# Side-chain changes in a minibinder against a PTS EIIB domain

The target was a PTS EIIB type-1 domain-containing protein from Arcanobacterium.

Target sequence: MAQAHEELTASSIITACGGLDNLAKVDGAISRIEISVHNIAALDIVRLRAMALSLVIQHNKIQLILGAQAQPLLQELALIVNTEPDD

Starting binder: SDLKNLSPAEKRRFRRQMIELLKWELEVALKAGIISKEQKEKYIRALDKGDNESARKLKKDMEKILKTKELSPEKRQQVENFIENLEYVLAV

Backbone model:
Amino acid sequence: MAQAHEELTASSIITACGGLDNLAKVDGAISRIEISVHNIAALDIVRLRAMALSLVIQHNKIQLILGAQAQPLLQELALIVNTEPDD
Amino acid sequence: SDLKNLSPAEKRRFRRQMIELLKWELEVALKAGIISKEQKEKYIRALDKGDNESARKLKKDMEKILKTKELSPEKRQQVENFIENLEYVLAV
Repeated sequence: MAQAHEELTASSIITACGGLDNLAKVDGAISRIEISVHNIAALDIVRLRAMALSLVIQHNKIQLILGAQAQPLLQELALIVNTEPDD
Repeated sequence: SDLKNLSPAEKRRFRRQMIELLKWELEVALKAGIISKEQKEKYIRALDKGDNESARKLKKDMEKILKTKELSPEKRQQVENFIENLEYVLAV
């Protein structure tokens, strides 16, 4: 596996989800981030899995299980995505 | 829920990536002691075959592991997540 340097950042999550325009909503819980996307086929699923302890995909929603890192990333992603600067 | 909205090319890309995800999870399951090397090889062959019958048999094997093997809560969740992802592949 040549993915040892895959950083878990808001930017890398957005890119692996197909870019900011593909993110419809970000929610979460204590240990996970839930991302709803417009086009599920735009996901880079293997990259997302490499960032997370586990990954579940259901419909247009993904769950990234991240443990303690979930909350700070969720706060950052929610500010970027849920403020709706472009509809 | 809206896999129907994907083009044929998009469905193929999505299915291919989900298969790679499932293969990743089988390697993790081997390292965690949930499955044997022989089981992993059998399950990889099932995923490589790629038809719904092979995937359904794989799902039943994973369900049997949940029913018969003593697993920590974390390992149990890992198998349940595998099954959930596999069910989504079958829906495509």

All structures and binding effects described here were computed, and none was measured.

## Design 1: E84V

Glu84, in the binder's fourth helix, lay against target Val56 and hydrogen-bonded to Gln58. With valine there, predicted binding was stronger, and this design became the current lead. Val84 kept only the Val56 contact. A small nonpolar group probably suited this hydrophobic spot on the target's strand better than a carboxylate, which is costly to remove from water.

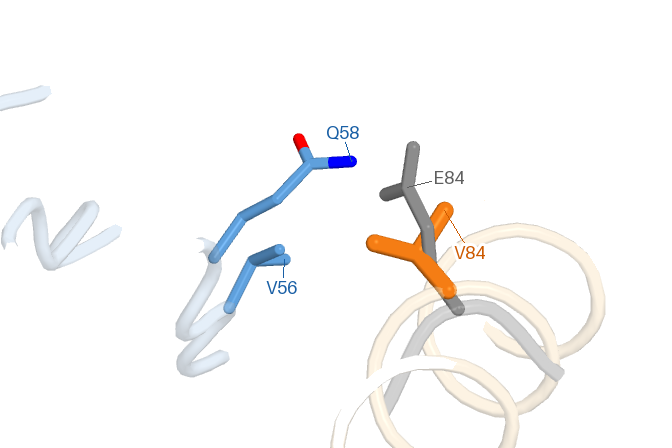
E84V beside target Val56 and Gln58, with the old side chain gray, the new one orange and target residues blue. Only one of the repeated predictions is pictured each time, with dashes for its possible hydrogen bonds; the text follows the consensus of the predictions, so the two can differ.

## Design 2: L21Y

Leu21, in the binder's first helix, nestled among target Ile45, Arg49 and Leu55. The modelled interface deteriorated sharply with tyrosine, and the mutation was dropped. Tyr21 kept those partners and added a hydrogen bond to the Leu55 backbone, but binder Phe14 and Met18 lost target Ile57, and binder Glu25 stopped packing against Arg49. The larger ring may have pushed its neighbours off the surface.

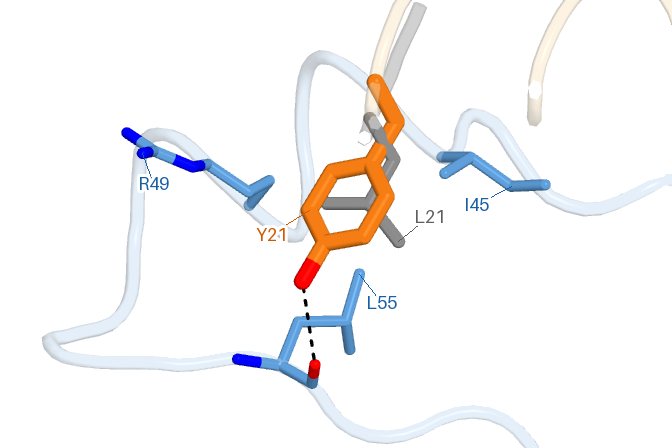
L21Y with target Ile45, Arg49 and Leu55.

## Design 3: Q17I

Gln17, in the first helix, hydrogen-bonded to the backbone of target Leu43 and Ile45 and also rested against Ile45. The isoleucine variant was predicted to bind worse and was set aside. The binder adopted a different pose, with Ile17 against target Leu53. Isoleucine's side chain cannot form hydrogen bonds, so the glutamine amide had probably helped fix the binder's position.

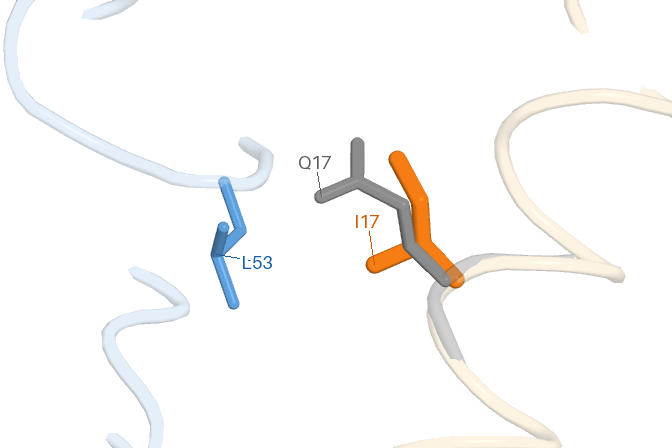
Q17I near target Leu53, with the old binder superimposed on the new pose.

## Design 4: S1N

Ser1, at the binder's N-terminus, had no stable contact with the target. Asparagine left predicted affinity about the same and was not kept. It found no steady partner either, and the loss of a hydrogen bond between binder Asn81 and target Ser54 had no evident cost.

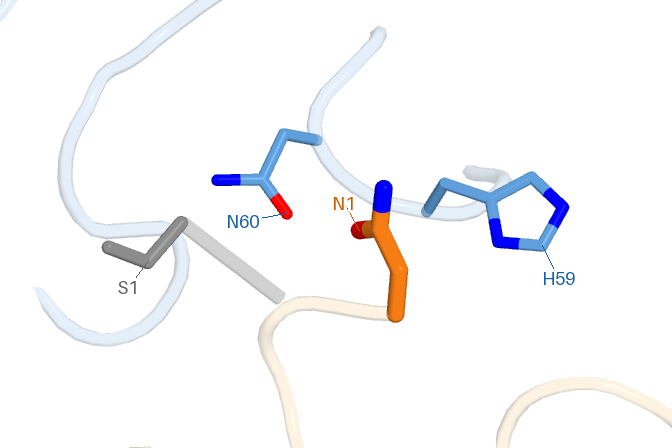
S1N near target His59 and Asn60, with the old binder overlaid on the new pose.

## Design 5: L21H

Histidine replaced the binder leucine that sat among target Ile45, Arg49 and Leu55. Predicted affinity fell, so Leu21 stayed. His21 touched Ile45, Leu55 and Ile57 but not Arg49, and other contacts shifted, with binder Phe14 trading target Ile45 for Ala41. Together with tyrosine, this suggested that a flat, partly polar ring fitted the site less well than a branched aliphatic chain.

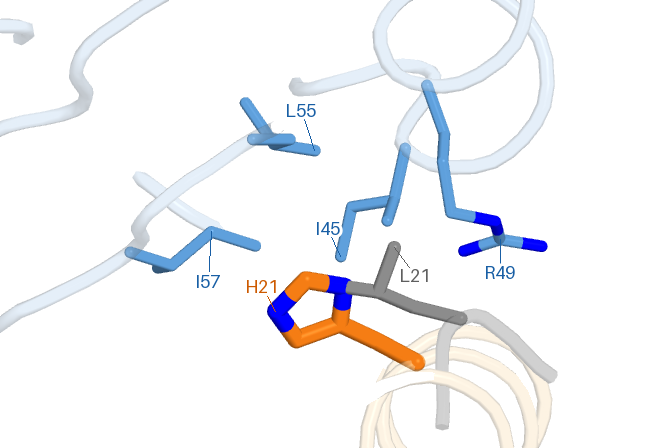
L21H with target Ile45, Arg49, Leu55 and Ile57.

## Design 6: E25D and E27D

Both mutations shortened acidic side chains in the first helix. Glu25 lay along target Arg49 and formed a salt bridge with it, while Glu27 had no steady partner. The modelled interface improved greatly, and the pair entered the current lead.

Asp25 kept the salt bridge without the packing, and Asp27 remained unengaged. Binder Trp24 lost target Val46, and binder Tyr88 lost its hydrogen bond to the His59 backbone. A shorter acid might have held Arg49 with less loss of flexibility, but the contacts did not explain the gain, and neither mutation was tested alone.

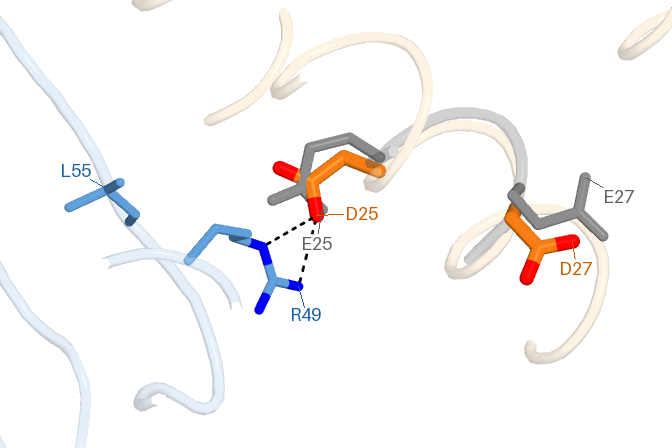
E25D and E27D, shown with target Arg49 and Leu55.

## Design 7: R13Q

Arg13, in the first helix, hydrogen-bonded to the backbone of target Ala41 and Leu43. Predicted binding was essentially unchanged with glutamine, and the current lead stood. Gln13 made no lasting contact, while binder Tyr88 regained its bond to the target His59 backbone. The arginine's bonds seemed dispensable, perhaps because water could replace them.

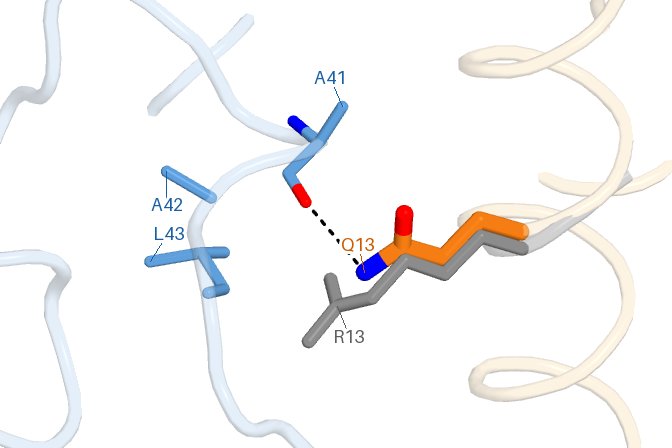
R13Q beside target Ala41, Ala42 and Leu43.

## Design 8: Y88H

Tyr88, in the fourth helix, covered target Ile57, Gln58 and His59. The histidine variant was predicted to bind about as well and was not adopted. His88 still met Ile57 and Gln58, and exchanged packing against His59 for a hydrogen bond to its backbone. Contacts near the binder's N-terminus also shifted, and the gains and losses may have cancelled.

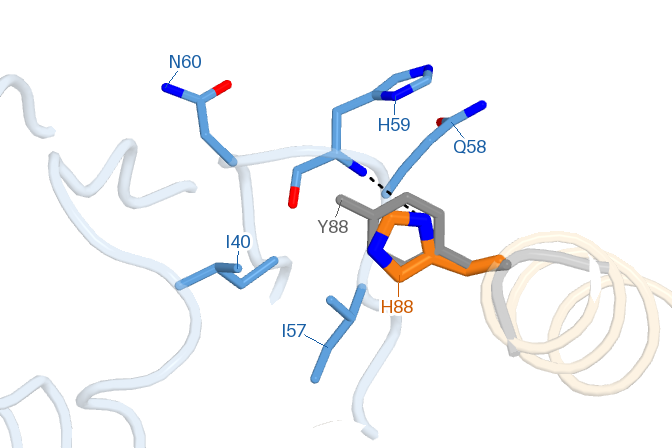
Y88H with target Ile40, Ile57, Gln58, His59 and Asn60.

## Design 9: Y88Q

Glutamine replaced the same binder tyrosine, which lay over target Ile57, Gln58 and His59. Predicted affinity rose, making this the current lead. Gln88 rested against Ile57 and Gln58 and hydrogen-bonded to the His59 backbone. Histidine had made the same contacts, so these alone did not explain the gain. A flexible amide possibly reached the backbone with better geometry than a ring.

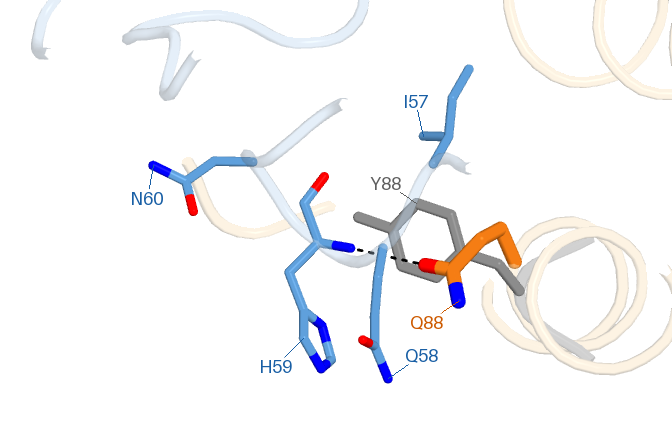
Y88Q with target Ile57, Gln58, His59 and Asn60.

## Design 10: G50N

Gly50 sat in a binder loop with no steady target contact. Asparagine made no appreciable difference to predicted binding and was not retained. It too stayed clear of the target, which probably explained the tolerance.

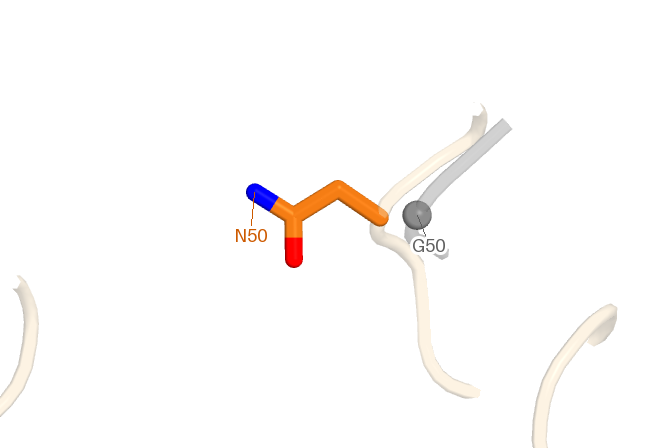
G50N, with no target residue close enough to draw.

## Design 11: N85E and Q88H

In the fourth helix, Asn85 hydrogen-bonded to the backbone of target Leu55 and Ile57. Gln88 contacted Ile57, Gln58 and the His59 backbone. The double mutant was predicted to bind far worse and was discarded.

Glu85 only grazed Leu55, His88 kept only Ile57, and binder Phe14, Met18 and Val84 each lost hydrophobic packing. An asparagine amide can both donate and accept hydrogen bonds along a strand edge, whereas a carboxylate can only accept. That made N85E a plausible cause, although histidine had already fared less well than glutamine at position 88 and could have contributed.

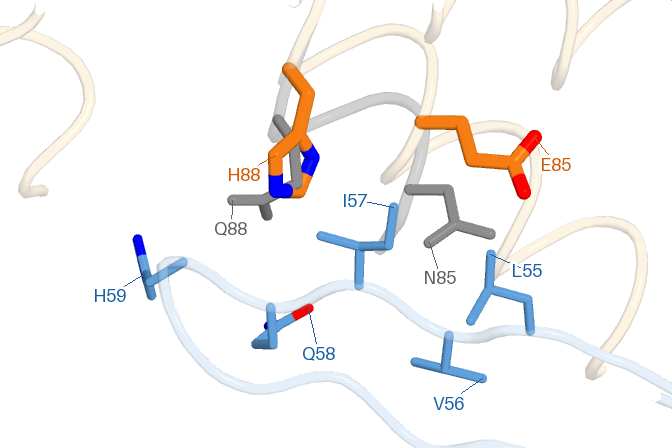
N85E and Q88H along target Leu55, Val56, Ile57, Gln58 and His59.

## Design 12: L6G and L21Y

Leu6, in the binder's N-terminal loop, leaned on target Ile40 and Ala41, while Leu21 met Ile45, Arg49 and Leu55. Predicted binding was much weaker, and neither mutation was kept. Gly6 merely brushed Asn39 and Ala41. Tyr21 again bonded to the Leu55 backbone but lost Ile45, and binder Asp25 lost its salt bridge to Arg49. Tyrosine alone had been very damaging in an earlier background, so the glycine's share was unclear.

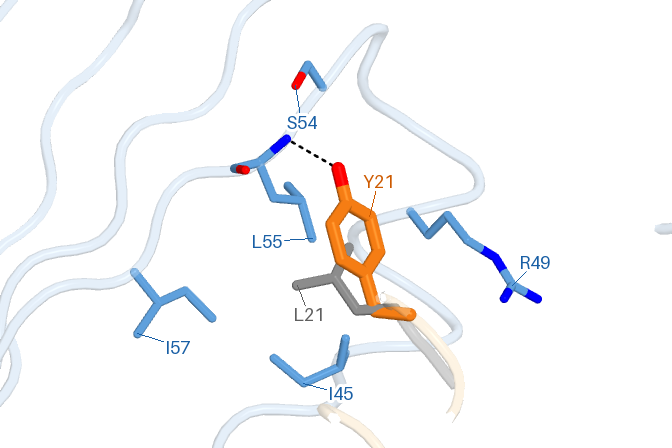
L21Y with target Ile45, Arg49, Ser54, Leu55 and Ile57.

## Design 13: L3M

Leu3, in the N-terminal loop, only skimmed target Ile40. With methionine, predicted affinity held steady, as did the current lead. Met3 lightly touched Ile40 and His59, probably burying too little surface to matter.

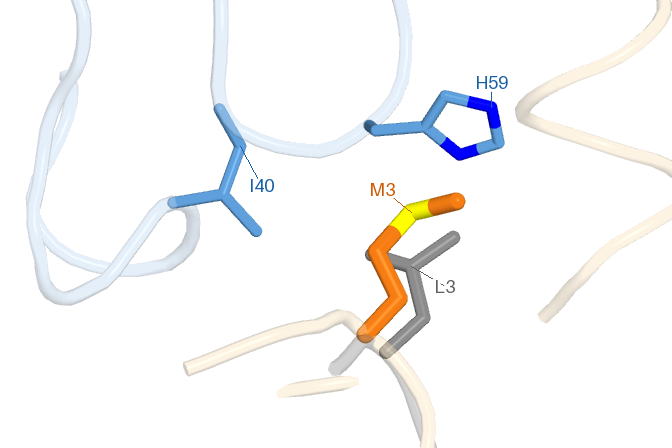
L3M near target Ile40 and His59.

## Design 14: E10Y and D25Y

In the first helix, Glu10 rested on target Ala41, and Asp25 paired with Arg49. Predicted affinity fell steeply with the two tyrosines, which were not carried forward. Tyr10 scarcely reached Ala41, and Tyr25 gave up the salt bridge for hydrogen bonds to Ser54 and the Leu55 backbone. Binder Arg13 lost its backbone bonds, and Phe14 lost target Ile57. Losing the charge pair and adding bulk were both plausible causes, but the mutations were not separated.

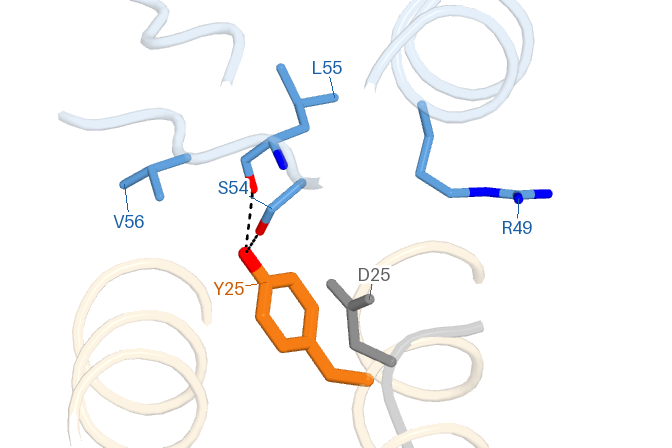
D25Y with target Arg49, Ser54, Leu55 and Val56.

## Design 15: L6I and R13E

Binder Leu6 contacted target Ile40 and Ala41, and Arg13 bonded to the backbone of Ala41 and Leu43. The modelled interface was neither better nor worse, so the current lead remained. Ile6 made only glancing contact with Asn39 and Ile40, and Glu13 had no steady partner. Tolerance of even a charge reversal supported the inference that Arg13 contributed little.

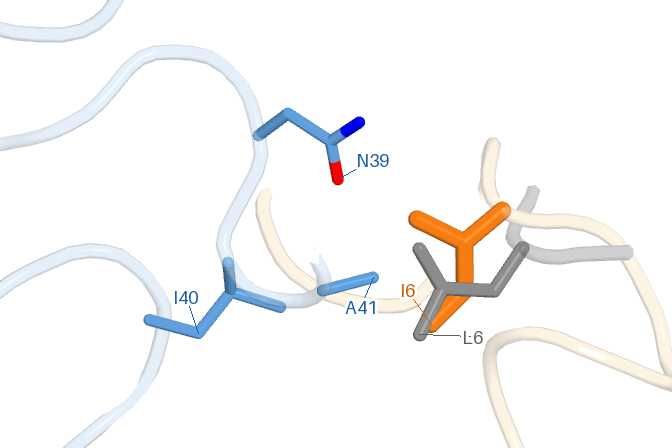
L6I near target Asn39, Ile40 and Ala41.

## Design 16: L3N

Asparagine replaced binder Leu3, which had only a faint contact with target Ile40. Predicted binding stayed level, and the mutation was left out. Asn3 brushed the same residue, suggesting that hydrophobicity mattered little here.

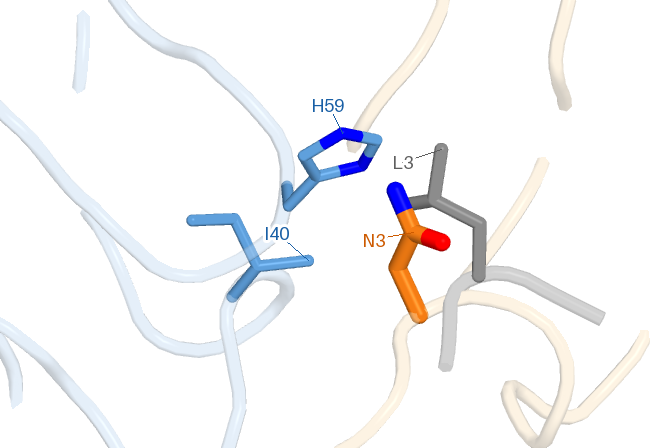
L3N near target Ile40 and His59.

## Design 17: L3S

Serine shortened the same binder side chain at the fringe of target Ile40. This was expected neither to help nor to hurt, and Leu3 stayed. Ser3 had no stable contact, so the position appeared to lie outside the working interface.

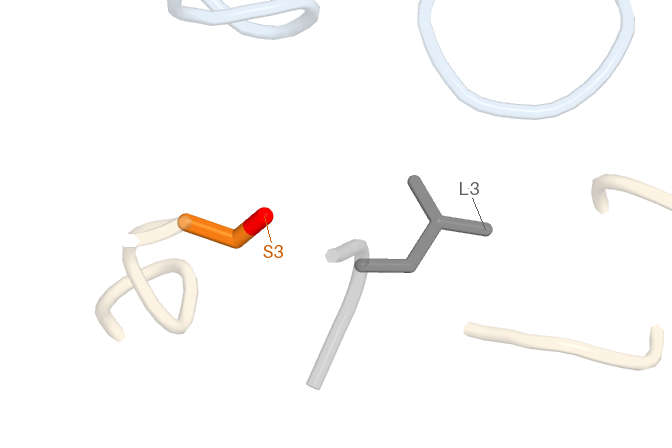
L3S, with the old binder overlaid on the new pose and no target residue near enough to draw.

## Design 18: F14Y

Phe14, in the first helix, packed against target Ile40, Ile45 and Ile57. Predicted affinity was about the same with tyrosine, which was not adopted. Tyr14 kept the same partners, so the shared ring probably did the work and the hydroxyl added little.

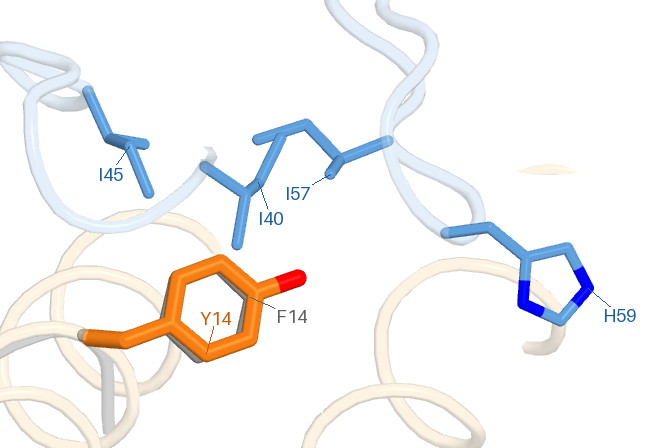
F14Y with target Ile40, Ile45, Ile57 and His59.

## What the predictions favor

The best design overall was design 9, carrying E25D, E27D, E84V and Y88Q. It was predicted to bind far better than the starting binder, with a confidently modelled interface.

Final binder: SDLKNLSPAEKRRFRRQMIELLKWDLDVALKAGIISKEQKEKYIRALDKGDNESARKLKKDMEKILKTKELSPEKRQQVENFIVNLEQVLAV

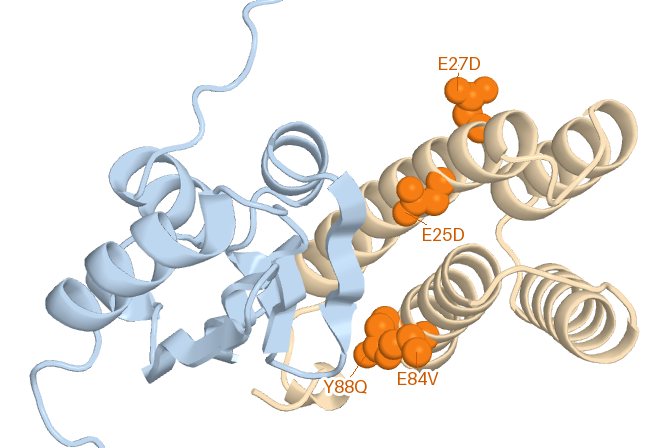
The final complex, with the target pale blue, the binder pale orange and side chains that differ from the start as orange spheres.

The predictions favored nonpolar cover for target Ile40, Ile45, Leu55 and Ile57, supplied by an aromatic ring at binder position 14, Met18 and Leu21. Trp24 extended this cover to target Arg49 and Ala50, although it and Met18 were never varied. Valine at binder position 84 suited target Val56.

Around that core, the models favored amides that reached the target's backbone: binder Gln17 to Leu43 and Ile45, Asn85 to Leu55 and Ile57, and Gln88 to His59. They also favored an acid at position 25 facing target Arg49, best as Asp25 accompanied by Asp27. Binder positions 1, 3, 13 and 50 tolerated every substitution tried.

The predictions argued against rings at binder position 21 and isoleucine at 17 and, on the less certain evidence of double mutants, against glutamate at 85 or tyrosines at 10 and 25. A new hydrogen bond did not rescue predicted binding when the surrounding hydrophobic packing was lost.